An asparagine in a loop of PLAUR isoform 7, a form of the urokinase receptor, is touched by four side chains of the starting binder, a 124-residue nanobody. Beside that loop run strands rich in leucine and glutamate.

Target sequence: MGHPPLLPLLLLLHTCVPASWGLRCMQCKTNGDCRVEECALGQDLCRTTIVRMWEEGEELELVEKSCTHSEKTNRTLSYRTGLKITSLTEVVCGLDLCNQGNSGE

Starting nanobody: QVQLVESVGGLVQPGDSLRLSCAASGPTSRLSAMAWFRQVPGKEREFVSHIIGRSYASYADSVEGRFTISRDSAKRTVYLQMNTLAPEDTAAYYCAASTRRGANWYNNGGEISWGQGTLVTVSS

Here is the predicted structure of the unmutated complex.
Amino acid sequence: MGHPPLLPLLLLLHTCVPASWGLRCMQCKTNGDCRVEECALGQDLCRTTIVRMWEEGEELELVEKSCTHSEKTNRTLSYRTGLKITSLTEVVCGLDLCNQGNSGE
Amino acid sequence: QVQLVESVGGLVQPGDSLRLSCAASGPTSRLSAMAWFRQVPGKEREFVSHIIGRSYASYADSVEGRFTISRDSAKRTVYLQMNTLAPEDTAAYYCAASTRRGANWYNNGGEISWGQGTLVTVSS
Repeated sequence: MGHPPLLPLLLLLHTCVPASWGLRCMQCKTNGDCRVEECALGQDLCRTTIVRMWEEGEELELVEKSCTHSEKTNRTLSYRTGLKITSLTEVVCGLDLCNQGNSGE
Repeated sequence: QVQLVESVGGLVQPGDSLRLSCAASGPTSRLSAMAWFRQVPGKEREFVSHIIGRSYASYADSVEGRFTISRDSAKRTVYLQMNTLAPEDTAAYYCAASTRRGANWYNNGGEISWGQGTLVTVSS
């Protein structure tokens, strides 16, 4: 009379369940509407995109955040249109909720 | 405090256009952003569009391509040009204004001034 060993099966079930879920990022629209986004397969980075504009002595800032694809990298570009200067900065990071935080006020 | 007065809305047919305006008065010298929101009775107020500074505009997906926000050179009046109106656009439309640099309408507390709203009805 033999009992199958239940303990190895239970240990196998406990060890076979990975503790990880996919990456989570903040998803924020430029109007400040934010939510937590669970990233899709192939989206292994969080991004923050900041557009800064200087116009007539006024500095303005737009911020957008989301999950993004693993091939994205940090970038900055700037351009002038008449008296307006526009700067775009995009920062990526690979840790859970790493793009959480205040806009640069 | 800043006071916002929307233009009279209207009753229009599907496919028509309508232009709303909103004039700000009071201590307006530091207004950085103005916006339009709308609300159907029994539903939460929803973002329609905003303009930051003079010309940086953004739109809800449901209105992009049909609506255009603009602002006069004094930055005290905002306009909403609504083209190709559909019954789904029926709502009370509210003007909003903010002095905050980033125009964050959802976590900007008491920094937002609101108009009293104007009704737009699109009937068949």

All structures and effects on binding here are computed estimates, not measurements. Residues are numbered sequentially along each chain, not by an antibody scheme.

## Design 1: Y106K

In CDR3, the binder's Y106 lies against that asparagine, the target's N31, and its neighbors G32 and D33. What does Y106K do?

Result: The substitution is expected to hurt, and no reliable binding pose emerges. Lysine could in principle pair with D33, but probably cannot replace the ring's broad surface.

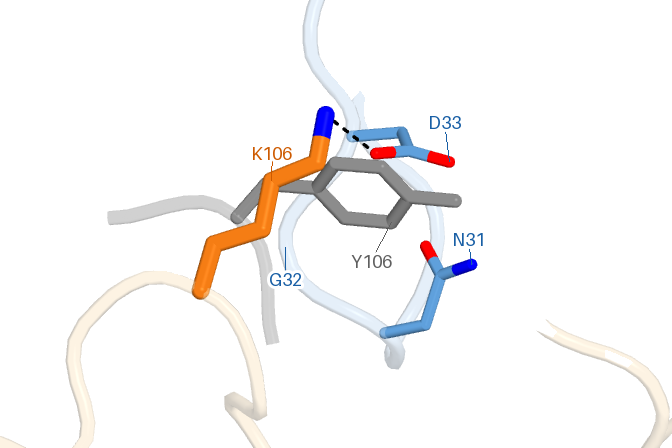
Y106K beside target N31, G32 and D33, with the old side chain gray, the new one orange and target residues blue. Throughout, dashed lines are the polar contacts of just the one model drawn; the text goes by what most predictions agree on, which may be fewer bonds.

## Design 2: N104S

Nearby, the binder's N104 rests on target G32. How does N104S fare?

Result: The modelled interaction gets weaker, and the pose is uncertain. Serine may be too short to reach the glycine.

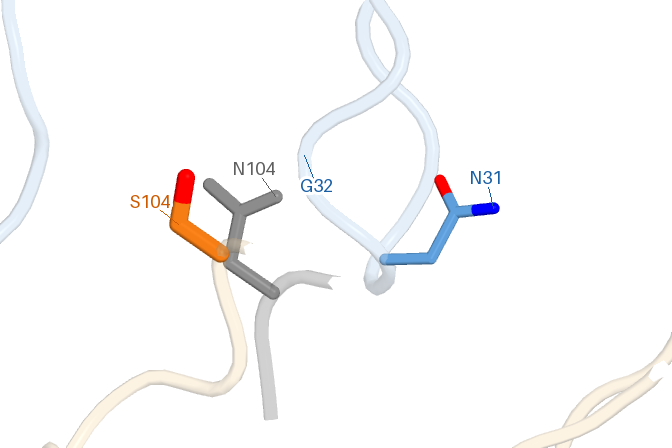
N104S with target N31 and G32.

## Design 3: S32G and Y56F

The binder's S32, in CDR1, grazes target E58 and L60. Its Y56, in CDR2, contacts target M53, L62 and K84, hydrogen-bonding to the last. What follows from S32G with Y56F?

Result: The pair is predicted to impair binding and leaves no dependable pose. Either the lost tyrosine hydroxyl or glycine's flexibility could be responsible.

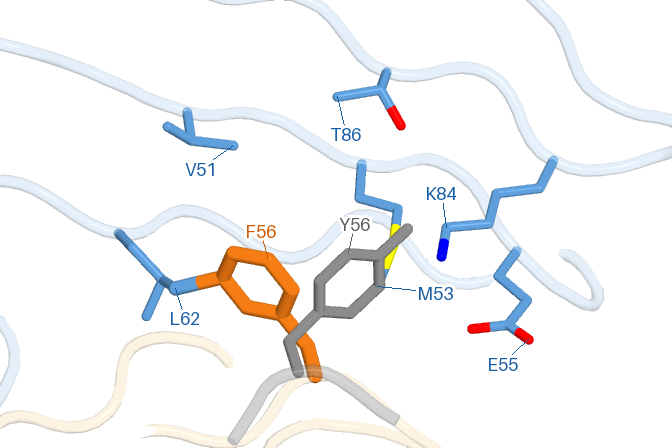
Y56F with target M53, L62 and K84 among the surrounding residues.

## Design 4: S58E

In CDR2, the binder's S58 only brushes target T30. What about S58E?

Result: This is expected to help, and it is carried forward. The glutamate hydrogen-bonds to T30, probably thanks to its longer reach, although binder I52 loses contact with target L62.

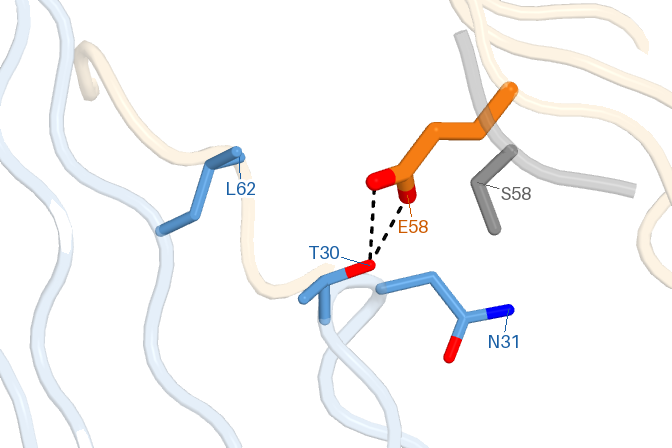
S58E with target T30, N31 and L62.

## Design 5: E58Q and G102E

The binder's E58 now bonds to target T30, and its G102, in CDR3, shares a backbone hydrogen bond with target E61. How do E58Q and G102E compare?

Result: Together they weaken the modelled interaction, and no clear pose is found. A glutamate may be repelled by E61, but the amide at 58 could also contribute.

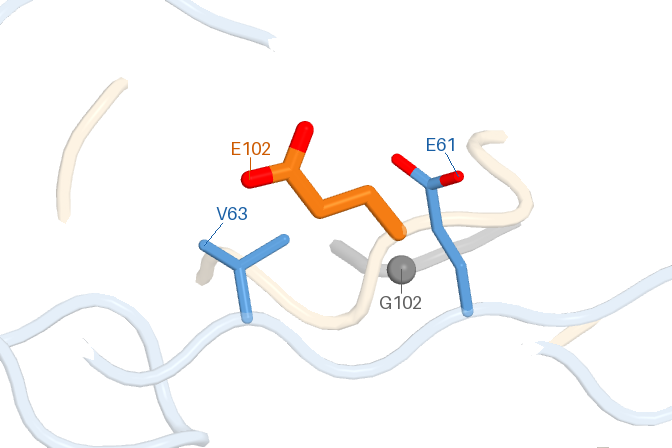
G102E with target E61 and V63.

## Design 6: I52L

The binder's I52, in CDR2, leans on target L60. Does I52L make a difference?

Result: It is predicted to improve binding and joins the best design so far. Leucine touches both L60 and L62, so branching farther from the backbone may suit this hydrophobic patch.

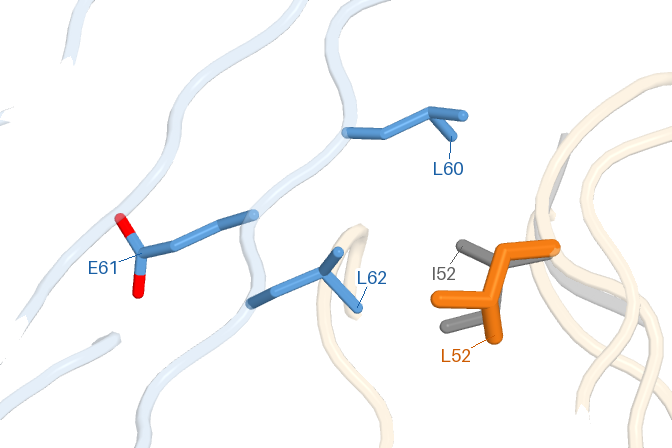
I52L with target L60, E61 and L62.

## Design 7: G53I

Next door, binder G53 makes glancing contact with target E58 and L60. What happens with G53I?

Result: The modelled interaction gets much weaker, with no trustworthy pose. There may be no room for a large side chain, or the loop may need a backbone shape that glycine permits.

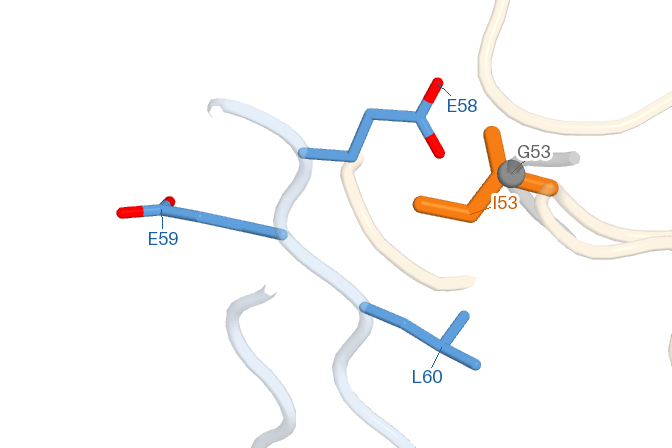
G53I with target E58, E59 and L60.

## Design 8: L31I and E58S

The binder's L31, in CDR1, has no lasting target contact, while its E58 bonds to target T30. What do L31I and E58S bring?

Result: The combination is expected to hurt. I31 makes no lasting contact either, and S58 only skims T30. The lost hydrogen bond is the likelier cause, in keeping with design 4.

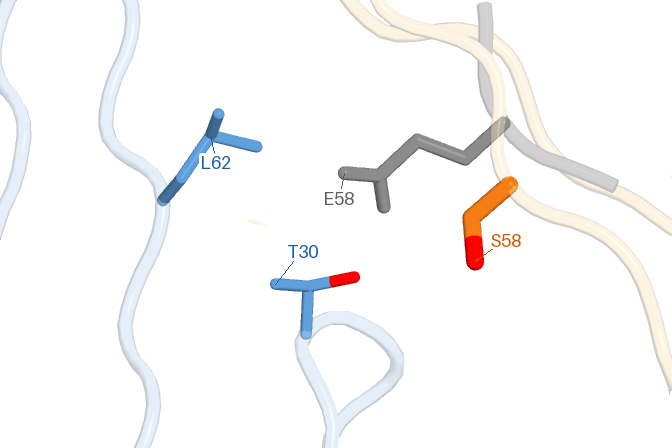
E58S with target T30 and L62.

## Design 9: G102I

In the best design so far, binder G102 scarcely meets target E61. What does G102I change?

Result: Predicted binding stays about level, so glycine remains. Isoleucine settles against E61, but a hydrocarbon presumably gains little from a charged neighbor.

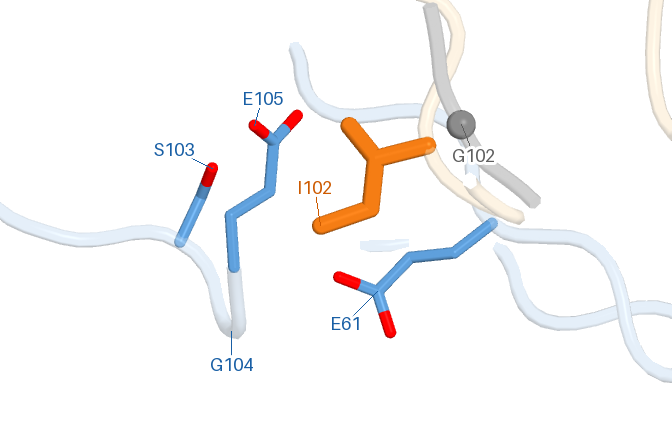
G102I with target E61, S103, G104 and E105.

## Design 10: G102Y

And what of G102Y, which puts a ring in place of that same light contact with target E61?

Result: It is expected neither to help nor to hurt, and is not kept. Tyrosine reaches target E61 and E105 while binder L52 loses target L62, so gain and loss may cancel.

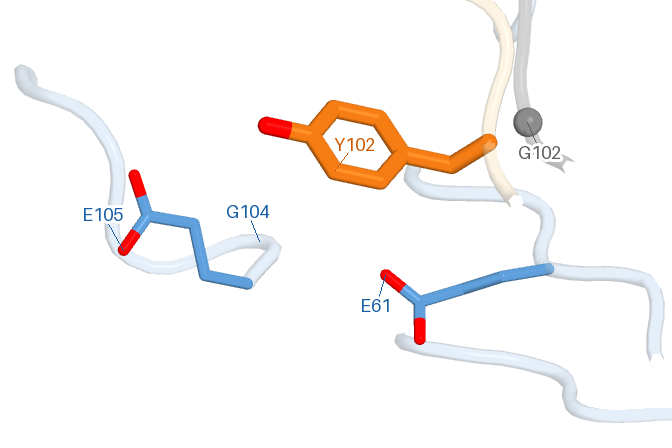
G102Y with target E61, G104 and E105.

## Design 11: L31I and G102R

Binder L31 still lacks a regular partner, and G102 still grazes target E61. Where do L31I and G102R lead?

Result: The modelled interaction gets stronger, and both are carried forward. R102 forms a salt bridge with target E61, lies against V63 and hydrogen-bonds to the target's N102, while I31 gains no stable contact. Charge pairing is a plausible explanation, since uncharged replacements made little difference, but neither substitution is tested alone.

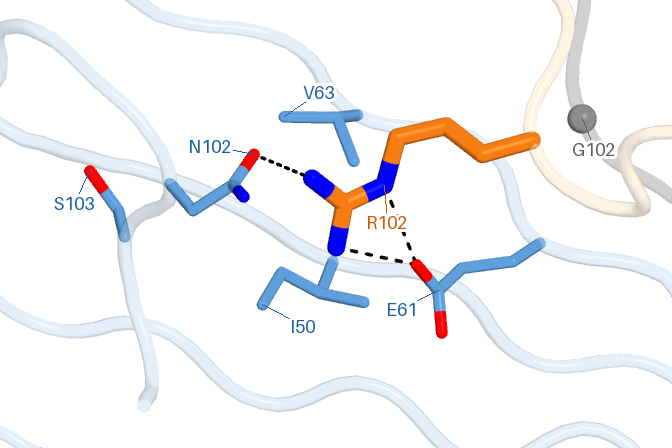
G102R with target E61, V63 and N102 among its neighbors.

## Design 12: E58S and N104Q

Binder E58 bonds to target T30, and N104 sits on target G32. What is the effect of E58S with N104Q?

Result: They are predicted to impair binding severely. Serine keeps a bond to T30 this time, but Q104 only brushes N31 and G32. Binder Y106 also loses target G32, and L52 loses target L60. The longer amide may shift the fit, though the two effects cannot be separated.

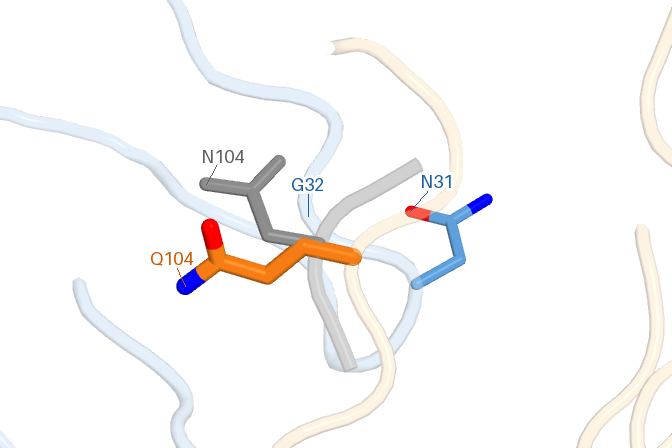
N104Q with target N31 and G32.

## Design 13: T99D

The binder's T99, in CDR3, has no consistent contact with the target. Does T99D matter?

Result: The modelled interaction is essentially unchanged, so threonine stays. Aspartate finds no partner either, which probably explains the indifference.

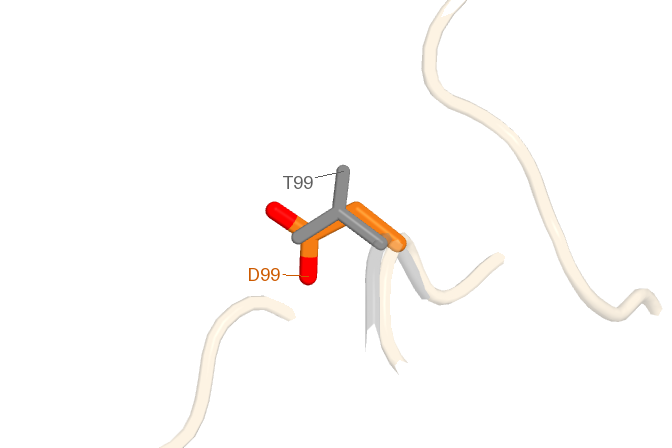
T99D, with no target residue close enough to be drawn.

## Design 14: H50R

The binder's H50, in CDR2, presses against target N31. How does H50R do?

Result: It is expected to hurt badly, and the pose becomes unreliable. A long, charged arginine probably fits poorly where a compact ring meets the neutral asparagine.

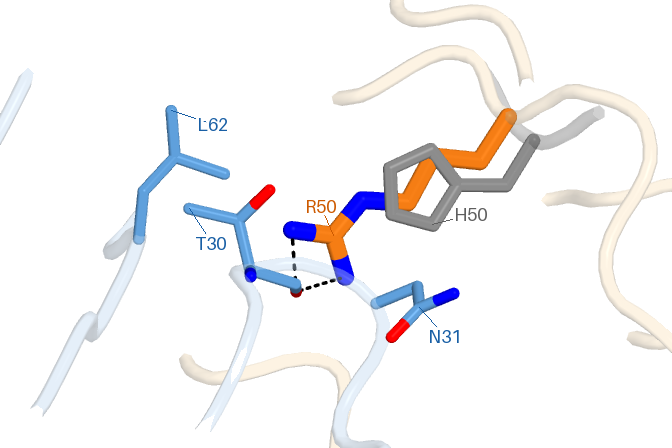
H50R with target T30, N31 and L62.

## Design 15: Y106N

Binder Y106 still spans target N31, G32 and D33. What comes of Y106N?

Result: The modelled interaction weakens sharply, without a settled pose. Like lysine, asparagine lacks a ring, which suggests that this loop favors a broad, flat partner.

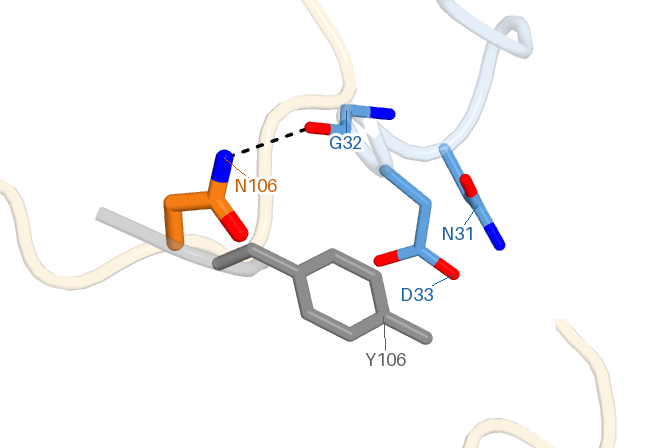
Y106N with target N31, G32 and D33.

## Design 16: L52R and G53L

Binder L52 contacts target L60 and L62, while G53 lightly touches target E58 and L60. What do L52R and G53L do together?

Result: They are predicted to impair binding greatly, and no convincing pose appears. Arginine would put charge on a hydrophobic patch, and leucine may crowd position 53 as isoleucine seemed to. Either could suffice.

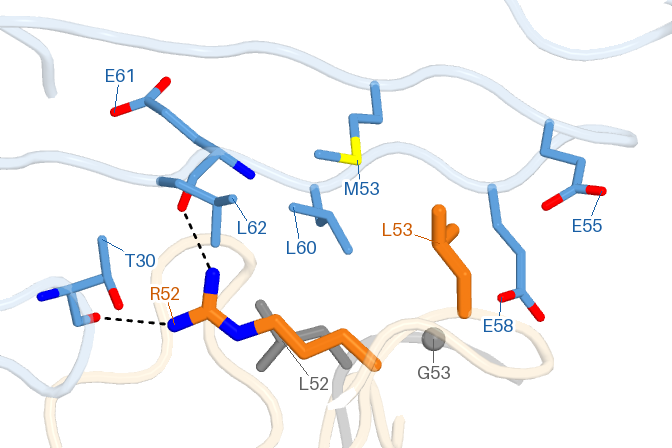
L52R and G53L with target E58, L60 and L62 among the nearby residues.

## Design 17: W105S and Y106D

Binder W105 lies on target N31 and shares a backbone hydrogen bond with it, while Y106 covers N31 through D33. How do W105S and Y106D fare?

Result: The pair is expected to hurt a great deal, leaving the pose in doubt. Two aromatic surfaces disappear and an acid arrives near target D33, though each one's share is unknown.

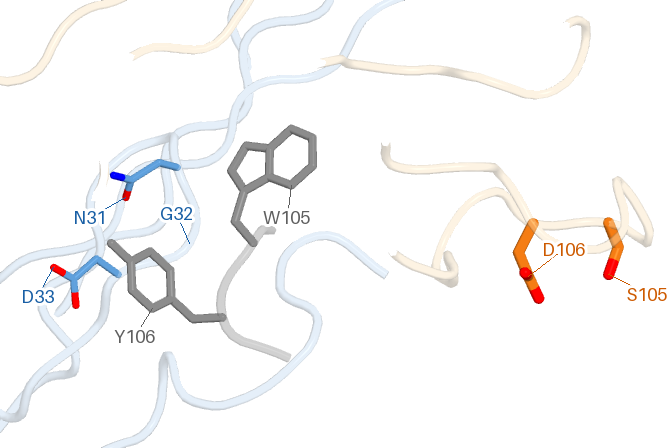
W105S and Y106D, laid onto the earlier design's pose, with target N31, G32 and D33.

## Design 18: S32F and T99D

In the best design so far, neither S32 nor T99 of the binder keeps a contact with the target. What happens with S32F and T99D?

Result: The modelled interaction gets stronger, and both are kept. F32 lies against target E58 and L60, while D99 still has no partner. Because T99D alone changed little, the ring's added surface probably accounts for the gain.

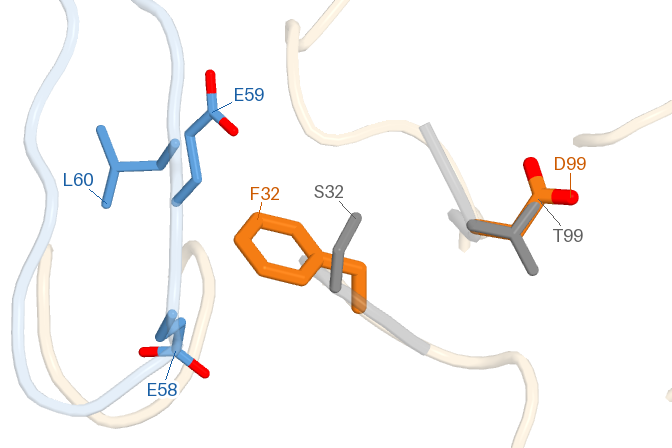
S32F and T99D, with target E58, E59 and L60.

## What the target wants

The best design overall is design 18, carrying L31I, S32F, I52L, S58E, T99D and G102R. It is predicted to bind far better than the start, with moderate confidence in its interface.

Final nanobody: QVQLVESVGGLVQPGDSLRLSCAASGPTSRIFAMAWFRQVPGKEREFVSHILGRSYAEYADSVEGRFTISRDSAKRTVYLQMNTLAPEDTAAYYCAASDRRRANWYNNGGEISWGQGTLVTVSS

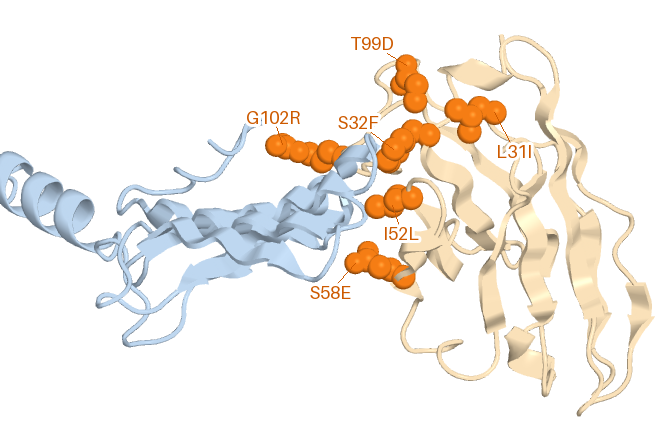
The final complex, with the target pale blue, the binder pale orange and side chains that differ from the start as orange spheres.

Around the target's T30 to D33 loop, the predictions favor keeping the binder's H50, N104 and Y106, with a glutamate at 58 to bond to T30. Binder F47 and W105 also cover N31, though neither is varied alone.

On the target's strands, they favor hydrophobic side chains against L60: the binder's F32 and L52, alongside Y56, which also reaches M53 and L62. The target's glutamates are met by basic residues, with binder R102 at E61, R101 at E59, and R54 and K75 at E58. Of these, only position 102 is varied, and its arginine arrives together with L31I.

The predictions argue against removing the ring at binder position 106, placing arginine at 50, changing the length of N104 or putting a bulky residue in place of G53. Binder positions 31 and 99 show no sign of carrying the interface.